Engineer: The target is UPF0213 protein SAG0778 from Streptococcus agalactiae serotype V. Its sequence is: MIKVPAYMYVLECSDGTLYTGYTTDVKRRLNTHNTGKGAKYTRARLPVKLLYSEAFNSKQEAMRAEALFKQKTRQAKLTYIKQHKNEQ

The starting design is a 68-residue minibinder: MNLIEQLGARLDRLINSDKSKKRKQELFFEIFNWFFNEAERQGEEFSDEQKDAIEDLHDHAQHKFFDP

Computed backbone of the complex, before any changes:
Amino acid sequence: MIKVPAYMYVLECSDGTLYTGYTTDVKRRLNTHNTGKGAKYTRARLPVKLLYSEAFNSKQEAMRAEALFKQKTRQAKLTYIKQHKNEQ
Amino acid sequence: MNLIEQLGARLDRLINSDKSKKRKQELFFEIFNWFFNEAERQGEEFSDEQKDAIEDLHDHAQHKFFDP
């Protein structure tokens, strides 16, 4: 069985807010957002920049990680990103 | 209906259902488990355009069920 990596990712929007998403290809999805073809939230707050991404061994794990991350407060999200960027 | 259209239909029915938010969150993951297992069983190789369509469907439903 071939495992395709999947990602949770975090964008910084033009208003400084954070957007959390799921993708199988971070570069493709960032371009989708910045060309105005992504979520309503980000379309209203372009341009967006990639702040963080994290790879998972399965799409299911990435989707669950995204859901849990989204529930964090802004400060908890920023703390998590700071701690985990050094491991990439 | 192709597999991506079936995914969209299942997610749309869930969005429009009268189930609790917690139950919708649980079924969201079950629908995607079904979708990925079925795609693998069929040997589906999605194009970049199809991958974006799947991720658009995911984002739309995820926003509905998981945004605070």
């Amino acid at each position: 069985m071939i495992k395709v990596p999947a990602y949770m990712y975090v964008l910084e929007c033009s208003d400084g807010t954070l957007y959390t998403g799921y993708t199988t290809d971070v570069k493709r999805r960032l371009n989708t957002h910045n060309t105005g073809k992504g979520a309503k939230y980000t379309r209203a707050r372009l341009p967006v920049k990639l702040l963080y991404s994290e790879a998972f061994n399965s799409k299911q794990e990435a989707m669950r990680a995204e859901a849990l991350f989204k529930q964090k407060t802004r400060q908890a999200k920023l703390t998590y990103i700071k701690q985990h960027k050094n491991e990439q | 209906m192709n597999l991506i259209e079936q995914l969209g239909a299942r997610l749309d029915r869930l969005i429009n259902s009268d189930k609790s938010k917690k139950r919708k969150q649980e079924l969201f993951f079950e629908i995607f488990n079904w979708f990925f297992n079925e795609a693998e069983r069929q040997g589906e190789e999605f194009s970049d355009e199809q991958k974006d369509a799947i991720e658009d469907l995911h984002d739309h439903a995820q926003h509905k069920f998981f945004d605070p």

What does the site look like?

Analyst: On the target, R28, R29 and T32 form a basic, polar patch beside a strand carrying Y19 and Y22. A target helix adds M63, R64, E66, A67 and K70. The binder faces these with its second and third helices. All structures and outcomes here are computed, not measured.

Engineer: Could E40V with Q62N cost the binder some of its grip?

Analyst: No, the predicted grip stays as before. E40, in the second helix, only grazes target M1, and valine finds no lasting partner. In the third helix, the shorter N62 keeps the hydrogen bond to target K70 but gives up packing against E66 and K70, which seems dispensable. The starting design remains the current lead.

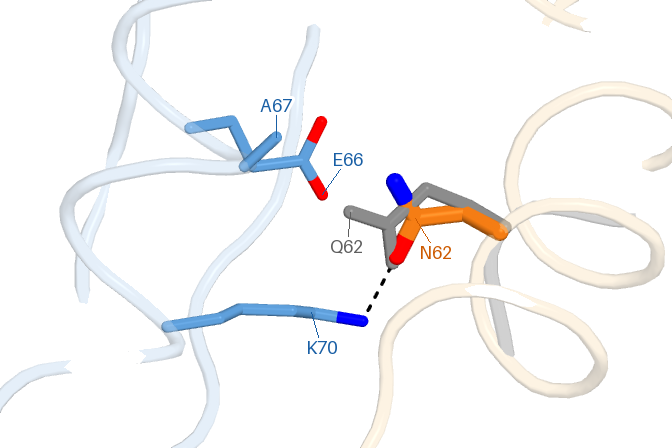
Q62N beside target E66, A67 and K70, with the old side chain gray, the new one orange and target residues blue. Only one of the repeated predictions is pictured each time, with dashes for its possible hydrogen bonds; the description keeps to bonds found in a majority of the models.

Engineer: Say what E40V alone does to the interaction.

Analyst: Nothing notable; the modelled interaction holds. Trading the acid for valine removes only that glancing contact with target M1, so position 40 appears to contribute little. The change is not kept.

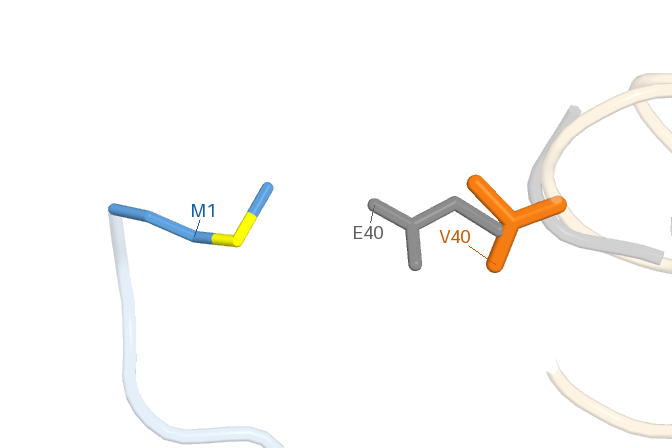
E40V shown with target M1.

Engineer: True or false: F29Y, F36E and D52Y together strengthen binding.

Analyst: False; predicted binding gets far weaker. In the current lead, F29 and F36 of the second helix both lie against target M63, while D52 of the third pairs with target R28 and R29. This design cannot be placed reliably, so its contacts are unknown. Adding charge to a greasy patch and removing salt bridges could both hurt, but no single change can be blamed.

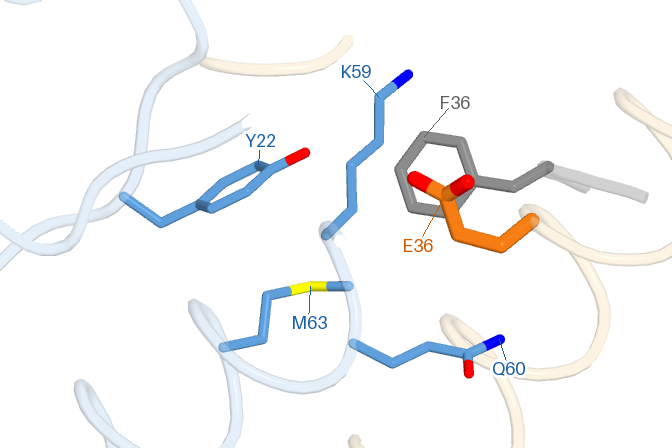
F36E shown with target Y22, K59, Q60 and M63.

Engineer: Will F29Q with D52H let the binder engage more strongly?

Analyst: No, far less strongly in the prediction. F29 rests on target M63 and R64, which glutamine merely brushes. H52 still meets target T32 but loses both arginine salt bridges. Nonpolar packing and charge pairing weaken together, so their shares of the cost are unclear.

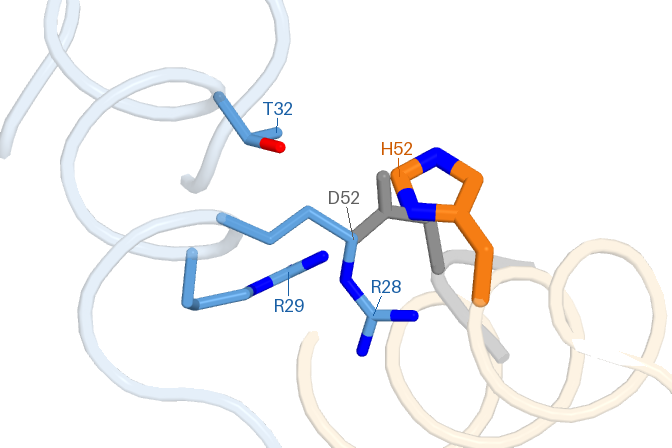
D52H beside target R28, R29 and T32.

Engineer: Is F36Y bad news for binding?

Analyst: No, it's good news: predicted binding improves. The ring still lies against target K59 and M63, and its new hydroxyl forms a hydrogen bond with target Y22. The likely advantage is a polar contact added without sacrificing packing. This design becomes the current lead.

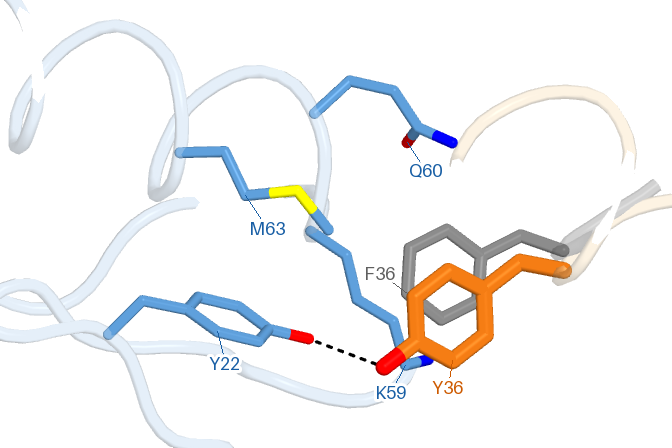
F36Y among target Y22, K59, Q60 and M63.

Engineer: Could D56N loosen the current lead's grip?

Analyst: No, the computed grip is about the same. In the third helix, D56 forms a salt bridge with target R29. Neutral asparagine hydrogen bonds to that arginine instead and also reaches the backbone of target K37. The exchange looks roughly even, and it is not kept.

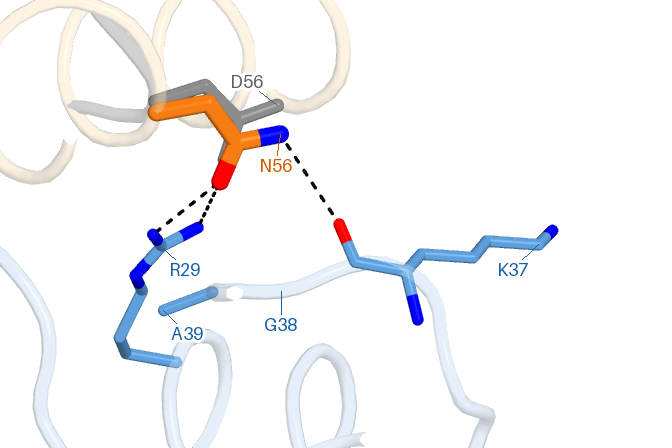
D56N beside target R29, K37, G38 and A39.

Engineer: Say what D59A with D67G does to the interaction.

Analyst: Nothing notable; the interaction is predicted to hold. D59, in the third helix, bonds to target Y19 and R29 but sits near the like charge of target E66. Alanine gives up both the bonds and the repulsion, which may offset each other. In the binder's tail, G67 replaces a salt bridge to target K70 with a backbone hydrogen bond. The current lead stands.

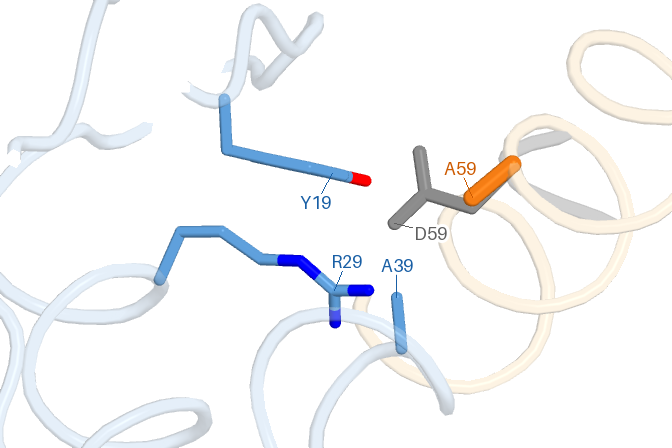
D59A beside target Y19, R29 and A39.

Engineer: True or false: F32M with Q62S strengthens binding.

Analyst: False; modelled binding is essentially unchanged. Methionine, flexible and nonpolar, covers target M63 from the second helix as phenylalanine does. S62 still touches target K70, but its hydrogen bond goes to target E66, while binder H58 loses its own bond to that acid. The current lead is retained.

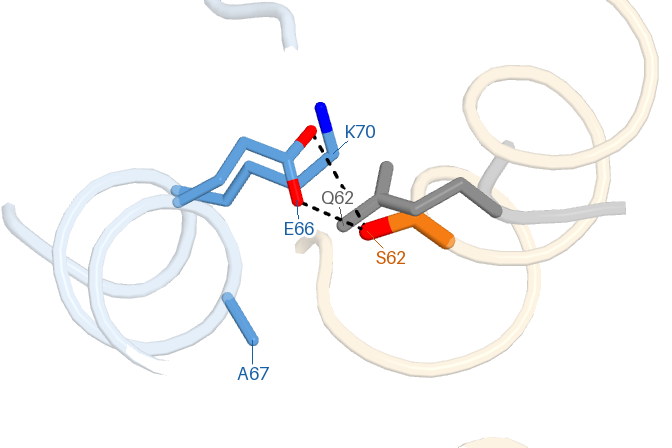
Q62S beside target E66, A67 and K70.

Engineer: Will F29H with K51Q make the binder engage more strongly?

Analyst: No, it is predicted to engage far less strongly. The smaller, more polar H29 keeps contact with target R64 but loses M63. In the third helix, Q51 lies against target R28 as lysine does, and adds T24. Lost cover on the methionine is a plausible cause, though neither change is tested alone.

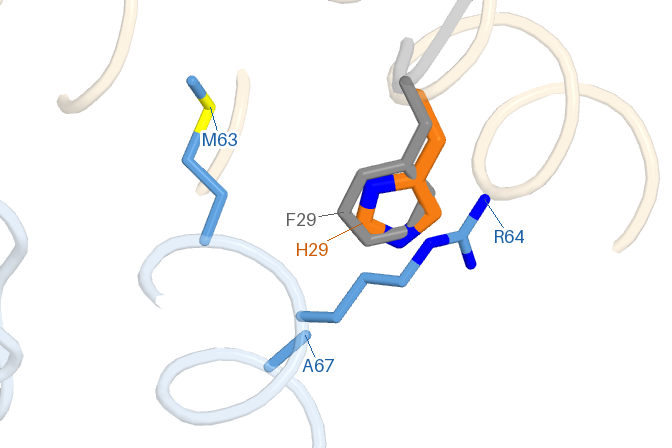
F29H beside target M63, R64 and A67.

Engineer: Is Q62S on its own bad news for binding?

Analyst: No, the prediction is neither good nor bad. Serine gives up glutamine's packing but hydrogen bonds to both target E66 and K70, and binder H58 again loses its bond to E66. A small polar side chain seems sufficient here, without displacing the current lead.

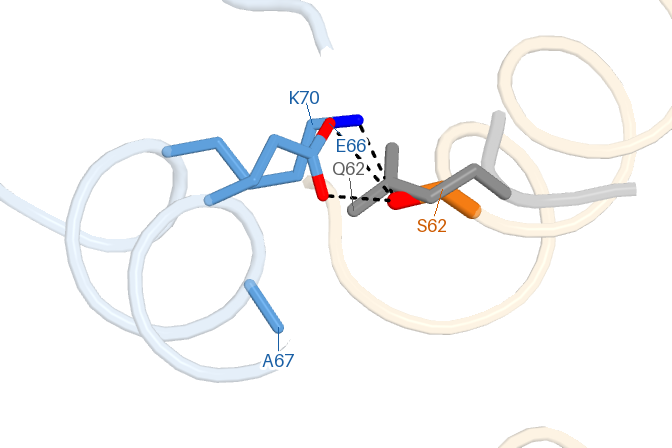
Q62S shown with target E66, A67 and K70.

Engineer: Could combining F32M, Q62S and D67G cost some grip?

Analyst: No, the predicted grip tightens slightly. M32 keeps the contact with target M63, S62 bonds to target E66 in place of K70, and G67 holds K70 through its backbone instead of a salt bridge. Elsewhere, binder F29, Y36 and H63 gain packing against target A67, Y22 and Y41, respectively.

The first two changes are neutral without D67G, so glycine may tip the balance in this combination, perhaps by letting the tail settle differently. All three join F36Y in the current lead.

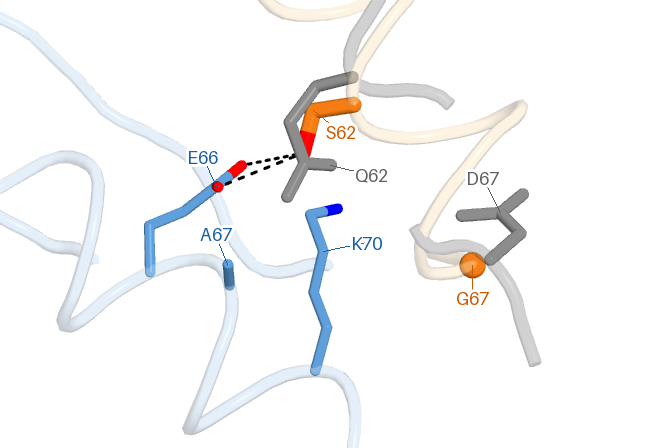
Q62S and D67G beside target E66, A67 and K70.

Engineer: Say what F29L, D59S and S62H do to the interaction.

Analyst: They loosen the modelled interaction. Leucine only skims target M63 and R64, where phenylalanine packs, and S59 loses the salt bridge to target R29. H62 gains contacts around target E66, A67 and K70, but binder Y36 loses its hold on target Y22 and M63. Poorer packing along the second helix may outweigh what histidine adds.

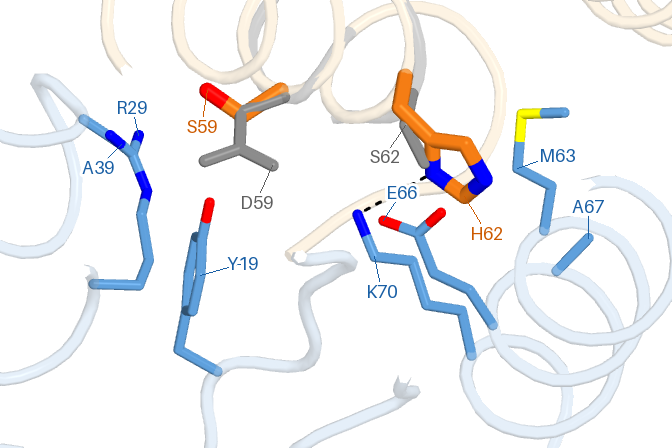
D59S and S62H with target Y19, R29, E66, A67 and K70.

Engineer: True or false: D52Y, D59L and P68S strengthen binding.

Analyst: False; computed binding gets weaker. Y52 hydrogen bonds to target R28 but cannot replace aspartate's salt bridges. L59 trades its own salt bridge for packing on target G21, Y22 and R29. At the binder's tip, S68 keeps proline's contact with target Y41 and adds bonds to L18 and T20. These additions apparently fail to repay the lost charge pairs and the loss of binder Y36's bond to target Y22.

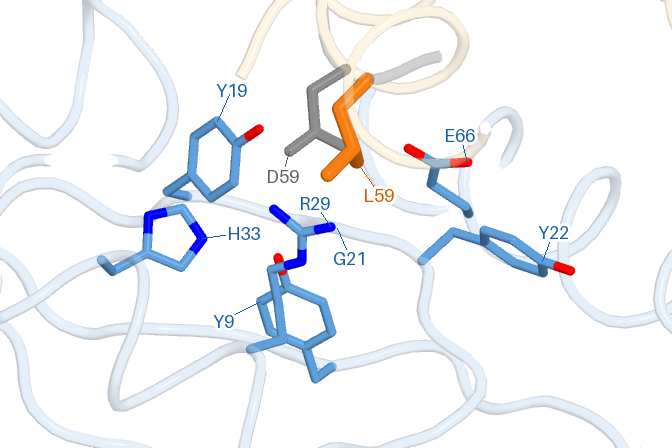
D59L among target Y19, G21, Y22, R29 and E66.

Engineer: Will D52W alone let the binder engage more strongly?

Analyst: No, slightly less strongly, as predicted. Tryptophan leans on target T32 and K37, giving up the salt bridges to R28 and R29 and the hydrogen bond to T32. This isolated change suggests that a small acid suits the basic patch somewhat better than a large ring.

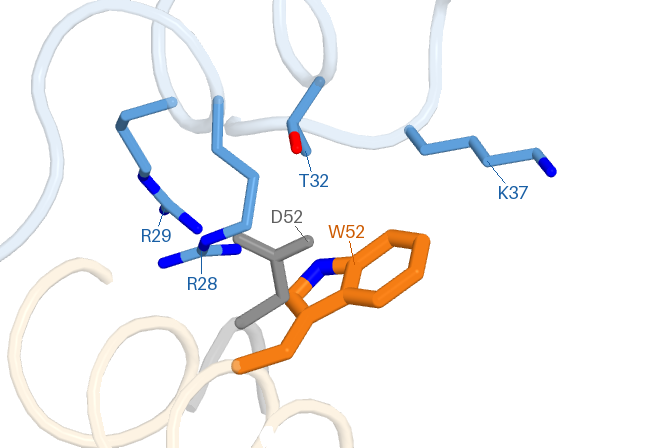
D52W beside target R28, R29, T32 and K37.

Engineer: Is K51S together with D52W bad news?

Analyst: Yes, it's bad news for predicted binding. K51 only brushes target T24 and R28, and serine has no stable contact. W52 now lies against target R28, again without salt bridges. The drop is clearer than with D52W alone, though lysine's faint contacts do not readily explain why.

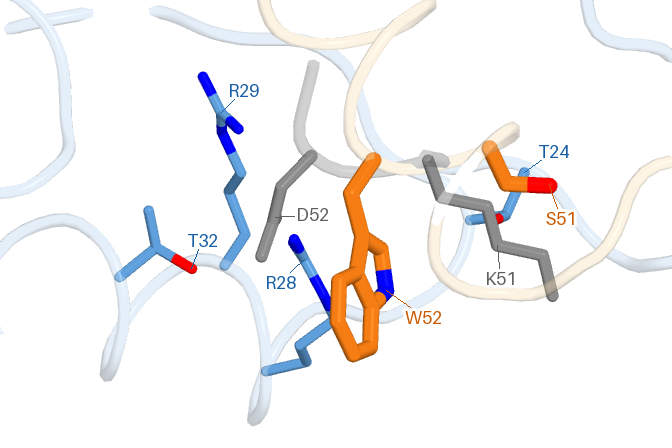
D52W and K51S beside target T24, R28, R29 and T32.

Engineer: Could E55H cost the binder some grip?

Analyst: No, the expected grip stays as before. In the third helix, histidine preserves glutamate's packing on target Y22, T23 and R29 and its hydrogen bond to T23. It loses the bonds to target T24 and both arginine salt bridges, and binder D52 loses contacts too. A new salt bridge from binder D48 to target R28 may partly compensate. The current lead keeps E55.

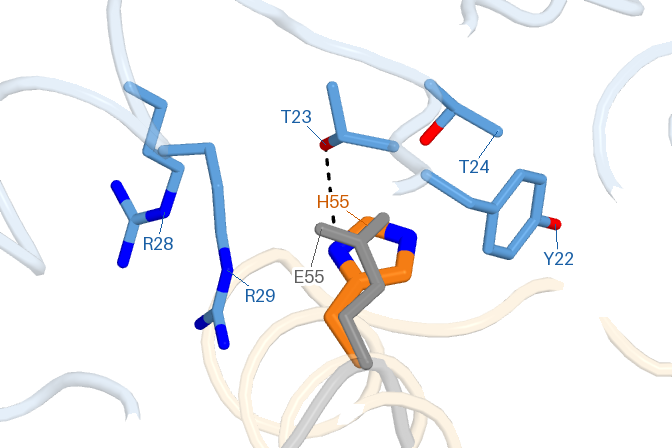
E55H among target Y22, T23, T24, R28 and R29.

Engineer: Say what D56N with D59A does to the interaction.

Analyst: It slightly tightens the predicted interaction. Both salt bridges to target R29 go, but N56 hydrogen bonds to R29 and the K37 backbone and rests against G38. A59 makes only light contacts and removes a negative charge near target E66. With binder D52 and E55 still pairing with that arginine, the extra acids may be expendable. Each change appears earlier in a neutral design, so neither earns the credit alone. Both are kept.

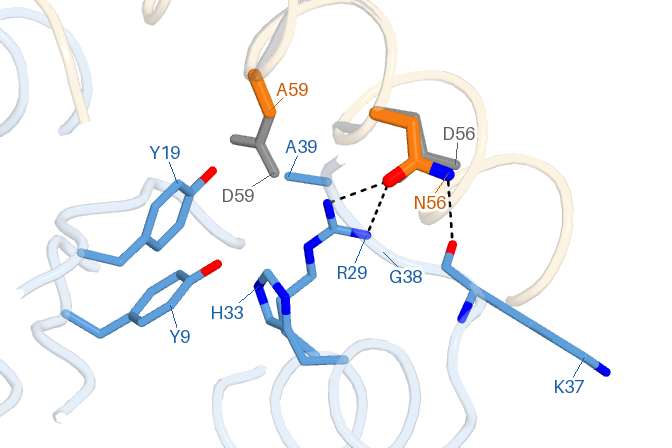
D59A and D56N with target Y19, R29, K37, G38 and A39.

Engineer: Which design is best overall?

Analyst: That one, carrying F32M, F36Y, D56N, D59A, Q62S and D67G. Its predicted binding is far better than the start's, and its interface is modelled with confidence. Its sequence is: MNLIEQLGARLDRLINSDKSKKRKQELFFEIMNWFYNEAERQGEEFSDEQKDAIENLHAHASHKFFGP

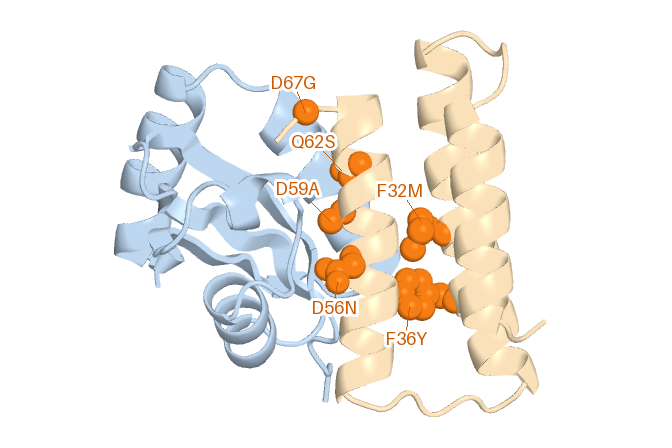
The whole final complex, with the target pale blue, the binder pale orange and side chains that differ from the start as orange spheres.

Engineer: What does this target want from a binder?

Analyst: The predictions favor nonpolar cover around target M63: phenylalanine at binder position 29, methionine or phenylalanine at 32, and tyrosine at 36, whose hydroxyl reaches target Y22. Facing target R28 and R29, they favor aspartate at 52, while 55 accepts glutamate or histidine, both of which pack against the strand.

Smaller predicted gains come in combinations: neutral asparagine at 56 with alanine at 59, and serine at 62 with glycine at 67 and methionine at 32.

They argue against bulky rings at 52 and against replacing F29 or putting an acid at 36, although the evidence for those last two comes only from designs with several changes. Extra contacts elsewhere are not expected to help much if they come at the cost of the packing around target M63 or the charge pairing at binder position 52.